Mutating a nanobody against suppressor of cytokine signaling 2

The target is suppressor of cytokine signaling 2 from Scleractinia: MSTKPSQSSLQRGSYLDKVLETLKTSGFYWGTLNANQSKALLIKKKPGSFLIRASSDPKHLFTLSLRTELGVTNIRIVMCDGKFSLDQNNGTSAHAGGNQQGSPKFDCVVKLVFYYILLSKRRNNRQKSSYAGTRDKVAHLSLTSPLYKEVSSLKHLCRRTLNRQLIGESVHRLPVPSKLKVYLRSYQYPV

The starting nanobody, numbered sequentially along its chain: QVQLVESGGGLVQPGGSLRLSCAASGFTLKDNHMSWVRQAPGEGFEWVSSIDSDGVTSDGDSAKGRFTTSRDDAKNTLYLQMSNLQPEDTGVYYCATYRLLSGGLLRRSWGQGTQVTVSS

Predicted starting complex, target first:
């Protein structure tokens, strides 16, 4: 099969550039921070604190580093068919197709992170010290507090605050100039 | 199917040393977050030390400077080297792991524990 690096390769490269740009905009992407450095930052933070970094594993682009009650742990972010999910150590397939079942897939790493933050909020009312104070066999992943690399610009801080208020609403309905609508549409997460 | 079996505990005099082992089966230890946790008589669980999949260790306050966590990937075994043991270190020592399952669930696996007793 003779194919040149095609429009698909260029579109994929542009797609990944956009994913990375959104991740950099989040403020919790720490780039090439290594595992020792991520531990140093997170170990003094409360459980649920996290950051995203470039993976040291050549098979993965990104790693989620998370402070738990039992130290700092790292979860690799898998990309499959242009979508991201958290890596699972599931030795047996849950489905006949051999696909990674039940792990939601997202076209953006920040969206993936926000999903797990929401999931953690729903569960925090029922669990106080799930990792250290109990021998329960199953618990929920707890992501609560992004570790921001820098103080974000006032403009971006305002955007995040506005995004908290716009739940389910469309930016185009806001009574603001078109240029500001473009800015708001480029990052639609409250984190 | 996941099993963690601790060993190497025993009676030791203050200032002494012990090396605990945790044999893992049913999963690949080096791909997972592994922790040592202890429970003194009549107390809750205390995090001692952990090692992540990149080999980076994190120590709890009580372990700092005295305990070293390591692993042997070929033997699928986690180790805790304890030195300068004191009576306050007496307790049952467990190894534990977290595994991410689908749907954002974490499965915790704990061993049965091994007793460490520090007394003169």
């Amino acid at each position: 099969m003779s194919t040149k690096p095609s429009q698909s390769s260029l579109q994929r490269g542009s797609y990944l550039d956009k994913v990375l740009e959104t991740l950099k905009t989040s403020g919790f992407y720490w780039g090439t921070l290594n595992a020792n450095q991520s531990k140093a930052l997170l170990i003094k933070k409360k459980p649920g604190s996290f950051l995203i970094r470039a993976s040291s594993d050549p098979k993965h682009l990104f790693t989620l580093s998370l402070r738990t009650e039992l130290g700092v742990t790292n979860i690799r972010i898998v990309m499959c068919d242009g979508k991201f999910s958290l890596d699972q150590n599931n030795g047996t397939s849950a489905h006949a197709g051999g696909n990674q079942q039940g792990s939601p897939k997202f076209d953006c790493v920040v969206k993936l992170v926000f999903y797990y933050i929401l999931l953690s909020k729903r569960r925090n009312n029922r669990q106080k010290s799930s990792y250290a104070g109990t021998r329960d066999k199953v618990a929920h992943l707890s992501l609560t507090s992004p570790l921001y690399k820098e103080v974000s610009s006032l403009k971006h801080l305002c955007r995040r605050t506005l995004n908290r208020q716009l739940i389910g609403e469309s930016v185009h309905r806001l009574p603001v100039p078109s240029k500001l609508k473009v800015y708001l549409r480029s990052y639609q997460y409250p984190v | 199917q996941v099993q963690l079996v601790e060993s190497g505990g025993g009676l030791v005099q203050p200032g002494g040393s012990l090396r605990l082992s945790c044999a893992a089966s049913g999963f690949t230890l080096k791909d997972n977050h592994m922790s040592w946790v202890r429970q003194a008589p009549g107390e809750g669980f205390e995090w001692v030390s952990s090692i992540d999949s990149d080999g980076v260790t994190s120590d709890g306050d009580s372990a700092k400077g005295r305990f070293t966590t390591s692993r042997d990937d070929a033997k699928n075994t986690l180790y805790l080297q304890m030195s300068n043991l004191q009576p306050e270190d007496t307790g049952v020592y467990y190894c534990a792991t977290y595994r991410l399952l689908s749907g954002g669930l974490l499965r915790r696996s704990w061993g049965q524990g091994t007793q460490v007793t520090v007394s003169s």

Every structure and binding effect here is a computed prediction, and none has been measured.

The first mutant is Ser50Tyr, in the binder's CDR2, where the serine hydrogen-bonds to the backbone of target Leu70. The predicted call is that it reduces binding. The mutant has no reliable pose to inspect, but a tyrosine ring may be too large for a spot so close to the target's main chain. The starting design remains the incumbent, the best so far.

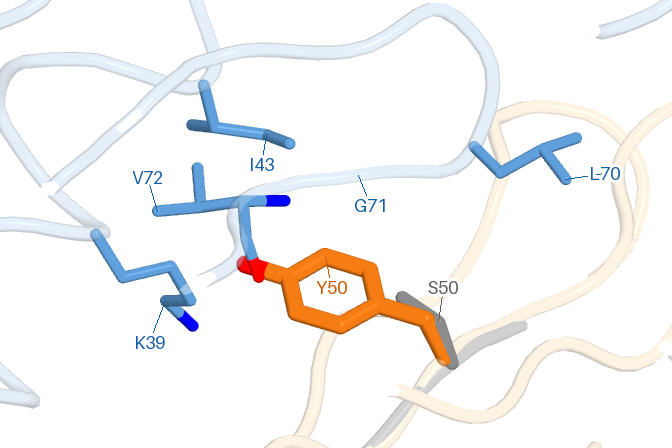
Ser50Tyr laid onto the earlier pose near target Lys39, Ile43 and Leu70, with the old side chain gray, the new one orange and target residues blue. The close-ups each come from a single predicted structure, whose polar contacts are dashed; the text follows the consensus of the predictions, so the two can differ.

Next is Arg108Phe, in CDR3. The arginine rests against target Tyr131, hydrogen-bonds to the backbones of Tyr131 and Thr134, and pairs its own backbone with that of Lys137. What the mutation does to predicted binding is strengthen it. Phenylalanine keeps the backbone pairing and lies against target Leu70 and Lys137. Binder Phe45 and Gly111 let go of target Arg135, while binder Trp110 engages it and, along with Ser109, reaches target Asp136. A nonpolar side chain probably suits the neighboring leucine better than a charge does. This mutant becomes the incumbent.

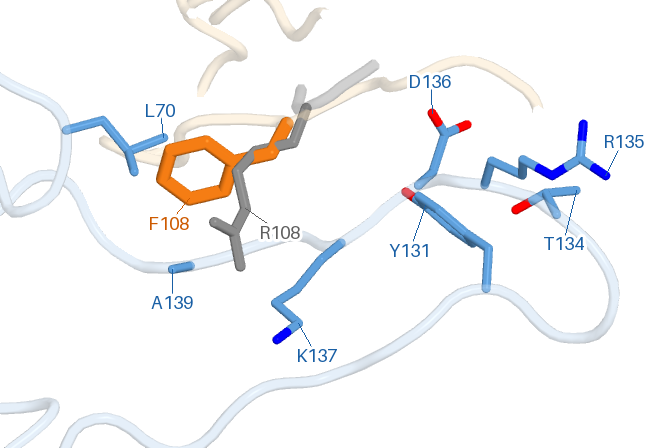
Arg108Phe among target Leu70, Tyr131, Thr134 and Lys137.

Phe108Leu revisits that position, replacing the ring that touches target Leu70 and Lys137. Versus the incumbent, this mutant is predicted to be the stronger binder. Leucine retains the backbone bond to Lys137 but adds no contact, so the contacts don't explain the gain. Perhaps a smaller nonpolar group fits more easily. Leu108 is carried forward.

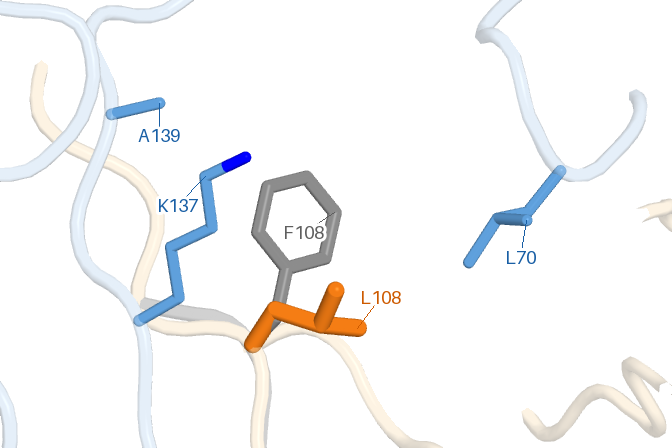
Phe108Leu beside target Leu70, Lys137 and Ala139.

Consider Asp54Gly in CDR2, where the aspartate touches target Ala35 and forms salt bridges with Arg53 and Arg76. It is expected to worsen binding. Glycine makes no lasting contact, and binder His33 trades a hydrogen bond to target Val72 for one to Thr73. The likely cost is leaving two arginines without their negative partner, so Asp54 stays.

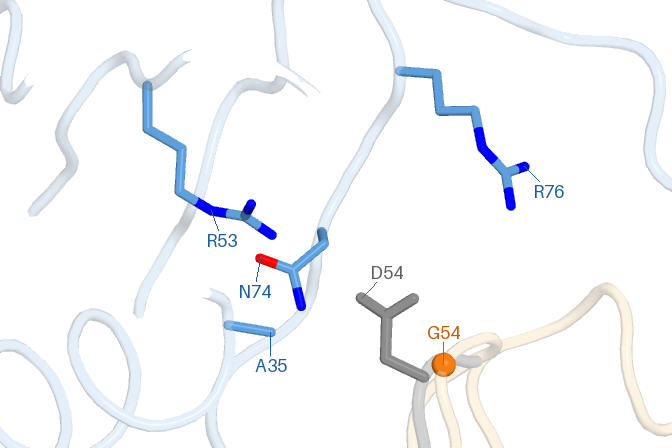
Asp54Gly facing target Ala35, Arg53 and Arg76.

Ser58Phe changes a CDR2 serine that, at the outset, sits against Lys39 on a target helix. It leaves the nanobody a far weaker binder in the prediction. No dependable pose emerges, so crowding between the ring and the helix is only a guess. The incumbent keeps its serine.

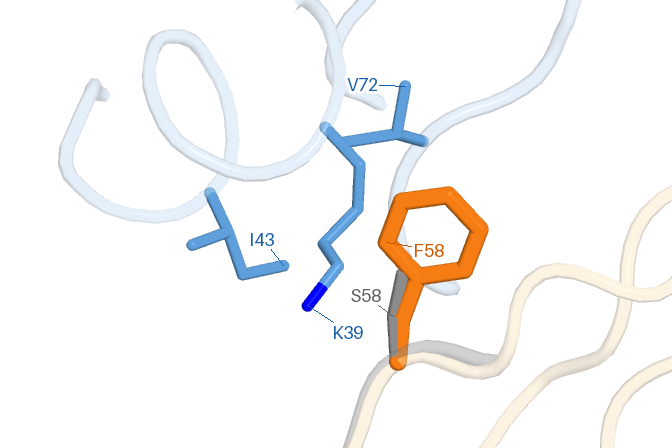
Ser58Phe laid onto the earlier pose near target Lys39, Ile43 and Val72.

Now for Ser35Ile in CDR1, where the serine touches target Leu70 and hydrogen-bonds to its backbone. The predicted call is sharply reduced binding, again with no trustworthy pose. Isoleucine might seem a natural partner for leucine, but it has no hydroxyl and its branched bulk may take up room that Leu70 needs. The mutation is dropped.

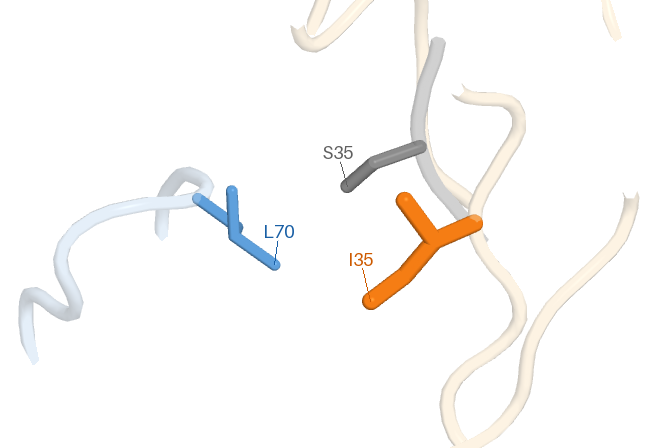
Ser35Ile next to target Leu70.

Leu101Arg alters a CDR3 residue that only grazes target Gln88. What it does to modelled binding is leave it about as is. Arginine grazes the same glutamine, while binder Phe27 and Asn32 pick up contacts with target Thr92 and Asn90. The position is probably exposed enough to accept either a greasy or a charged side chain. The incumbent stands.

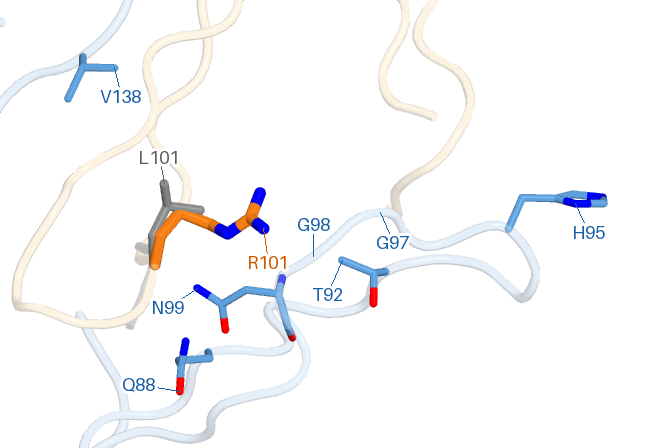
Leu101Arg near target Gln88, Thr92 and Val138.

Ser109Gly removes a CDR3 side chain that is in light contact with target Arg135 and Asp136. Versus the incumbent, this mutant is predicted to be much the weaker binder. Glycine holds no steady contact, though so small a loss hardly explains so large a drop. Its flexibility may loosen the stretch where binder Leu108 and Trp110 bond to the target's backbone. Ser109 stays.

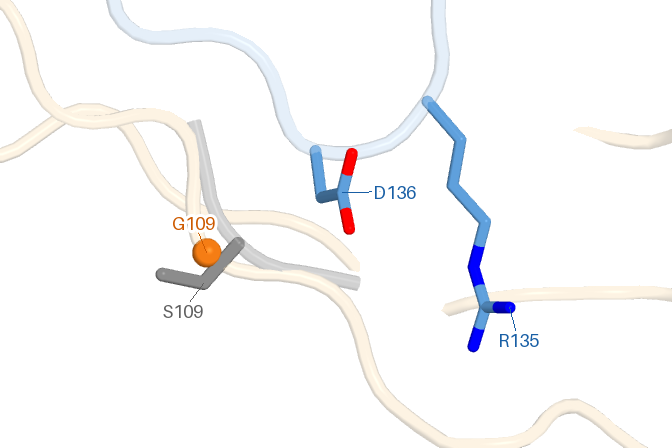
Ser109Gly beside target Arg135 and Asp136.

Consider His33Thr in CDR1, where the histidine lies against target Thr73 and hydrogen-bonds to the backbones of Leu70 and Val72. It is expected to worsen binding greatly. Threonine merely brushes target Val72, Thr73 and Asn74. Binder Ser35 also loses touch with Leu70, although binder Trp110 gains target Thr134. Threonine is probably too short to span the gap that the ring fills, and the mutant is set aside.

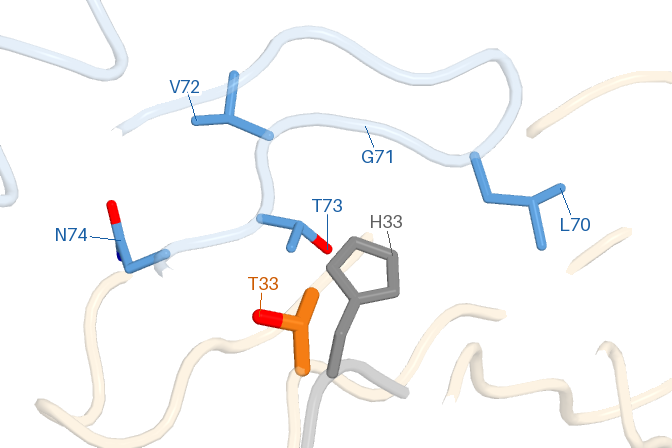
His33Thr along target Leu70, Val72, Thr73 and Asn74.

Tyr98Leu replaces a CDR3 ring that rests on target Thr68 and Leu70. It leaves the nanobody a stronger binder, as modelled. Leucine keeps only the Leu70 contact, but others appear: binder His33 hydrogen-bonds to target Thr73, binder Leu100 meets target Ile75, and binder Trp110 meets target Tyr131. As at position 108, a compact nonpolar residue may let its neighbors settle closer. This is the new incumbent.

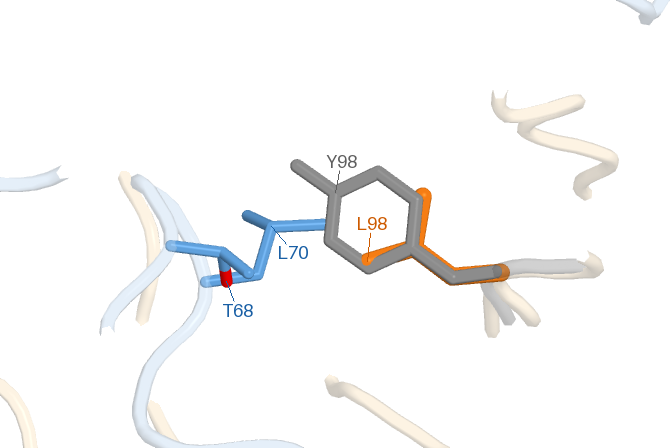
Tyr98Leu beside target Thr68 and Leu70.

His33Asp returns to the CDR1 histidine, which now hydrogen-bonds to the target's Leu70 backbone and both touches and bonds to Thr73. The predicted call is reduced binding. Aspartate bonds to target Asn74 instead. Binder Ser35 and Trp47 lose Leu70, Trp47 and Ser50 pick up target Lys39, and binder Asn32 bonds to target Asn89. Like threonine, this shorter residue seems unable to hold the Leu70 loop in place, and new polar contacts apparently don't compensate. His33 stays.

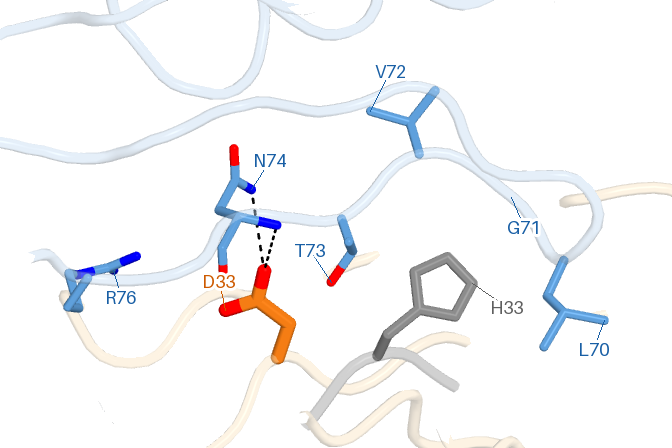
His33Asp near target Leu70, Thr73, Asn74 and Arg76.

Ser35Arg tests another replacement for the CDR1 serine touching target Leu70. What it does to computed binding is weaken it severely. Arginine only skims target Val72 and Thr73. Binder His33 and Ser50 both lose their bonds to the Leu70 backbone, and binder Asp54 leaves target Ala35 and sits near the like-charged target Asp57, despite a couple of new hydrogen bonds elsewhere. Together with the isoleucine result, this suggests there is room for only a small residue. The incumbent is unchanged.

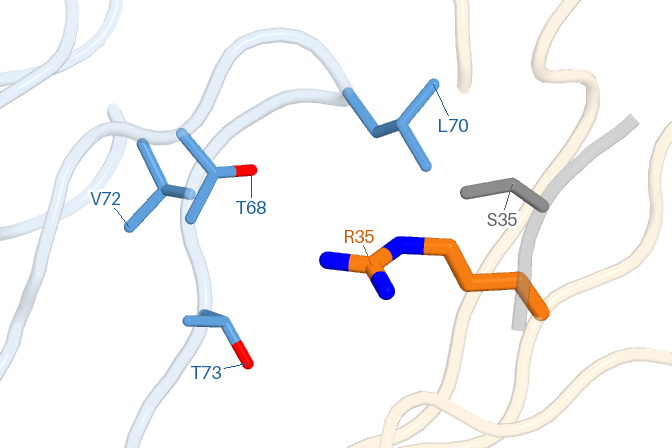
Ser35Arg near target Thr68, Leu70, Val72 and Thr73.

Gly103Arg adds a side chain in CDR3, where the glycine just reaches target Leu119 and Arg123. Versus the incumbent, this mutant is predicted to be the weaker binder. The arginine makes only glancing contacts. Binder Leu108 gains target Tyr131, but binder Trp110 loses it, and both Ser109 and Trp110 lose target Asp136. The loop may need glycine's flexibility, or the new charge may sit poorly near target Arg123. Gly103 is kept.

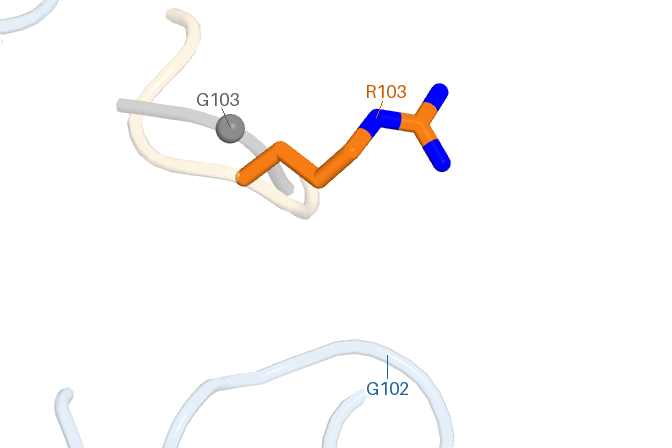
Gly103Arg near target Gly102.

Consider Phe27Leu in CDR1, where the ring brushes target Gly91, Thr92 and Ser93. It is expected to leave binding more or less alone. Leucine still brushes the last two, which suggests that this edge of the interface asks little of the side chain. The incumbent stands.

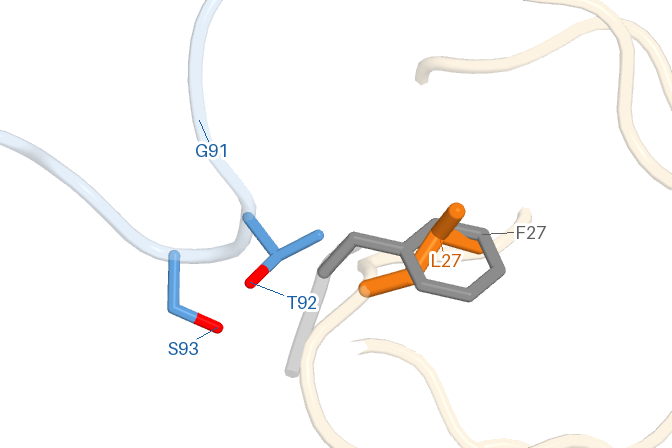
Phe27Leu beside target Gly91, Thr92 and Ser93.

Leu106Ala shortens a CDR3 residue that lies against target Leu141 and pairs its backbone with that of Ala139. It leaves the nanobody a far weaker predicted binder. Alanine keeps both contacts, but binder Trp110 loses target Asp136 and Lys137, while binder Leu101 and Leu108 gain target Val138 and Tyr131. A methyl group buries much less surface than leucine, which probably matters even though the partners are the same. Leu106 stays.

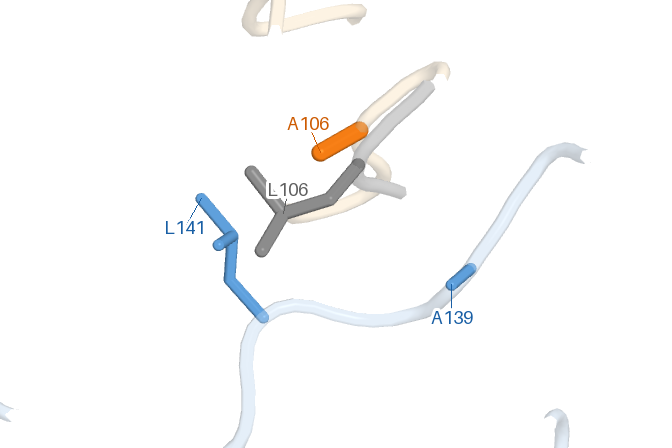
Leu106Ala against target Ala139 and Leu141.

The best design overall is the starting nanobody with Tyr98Leu + Arg108Leu. It is predicted to bind far better than the start, with moderate confidence in the modelled interface.

Its sequence is: QVQLVESGGGLVQPGGSLRLSCAASGFTLKDNHMSWVRQAPGEGFEWVSSIDSDGVTSDGDSAKGRFTTSRDDAKNTLYLQMSNLQPEDTGVYYCATLRLLSGGLLRLSWGQGTQVTVSS

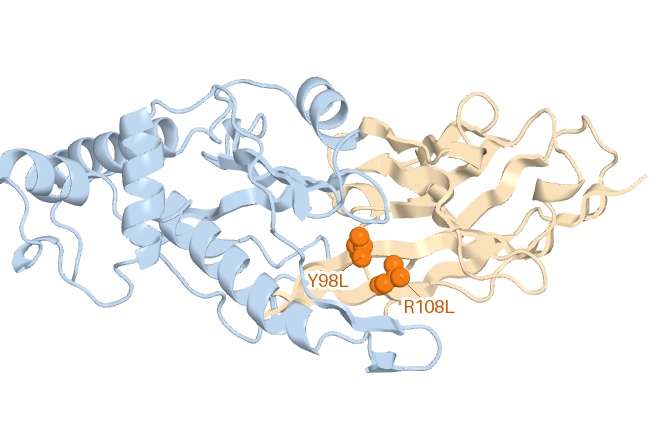
The final complex, with the target pale blue, the binder pale orange and the side chains that differ from the start as orange spheres.

The predictions favor a binder that fits closely around target Leu70. That means compact nonpolar residues at binder positions 98 and 108, where leucine beats the aromatic rings tried, alongside the framework's Trp47. It also means small serines at 35 and 50 and a histidine at 33, which reaches both the Leu70 backbone and Thr73. Nearby, binder Asp54 supplies a negative charge for target Arg53 and Arg76.

The other main anchor is the run of backbone hydrogen bonds from binder Gly104, Leu106, Leu108 and Trp110 to target Leu141, Ala139, Lys137 and Arg135. Here the predictions favor a full-sized hydrophobic side chain at 106, serine at 109 and glycine at 103. They disfavor bulk at binder positions 35, 50 and 58, shorter residues at 33 and 106, glycine at 54 or 109, and arginine at 103. Binder positions 27 and 101 tolerate the swaps tried, with no predicted gain.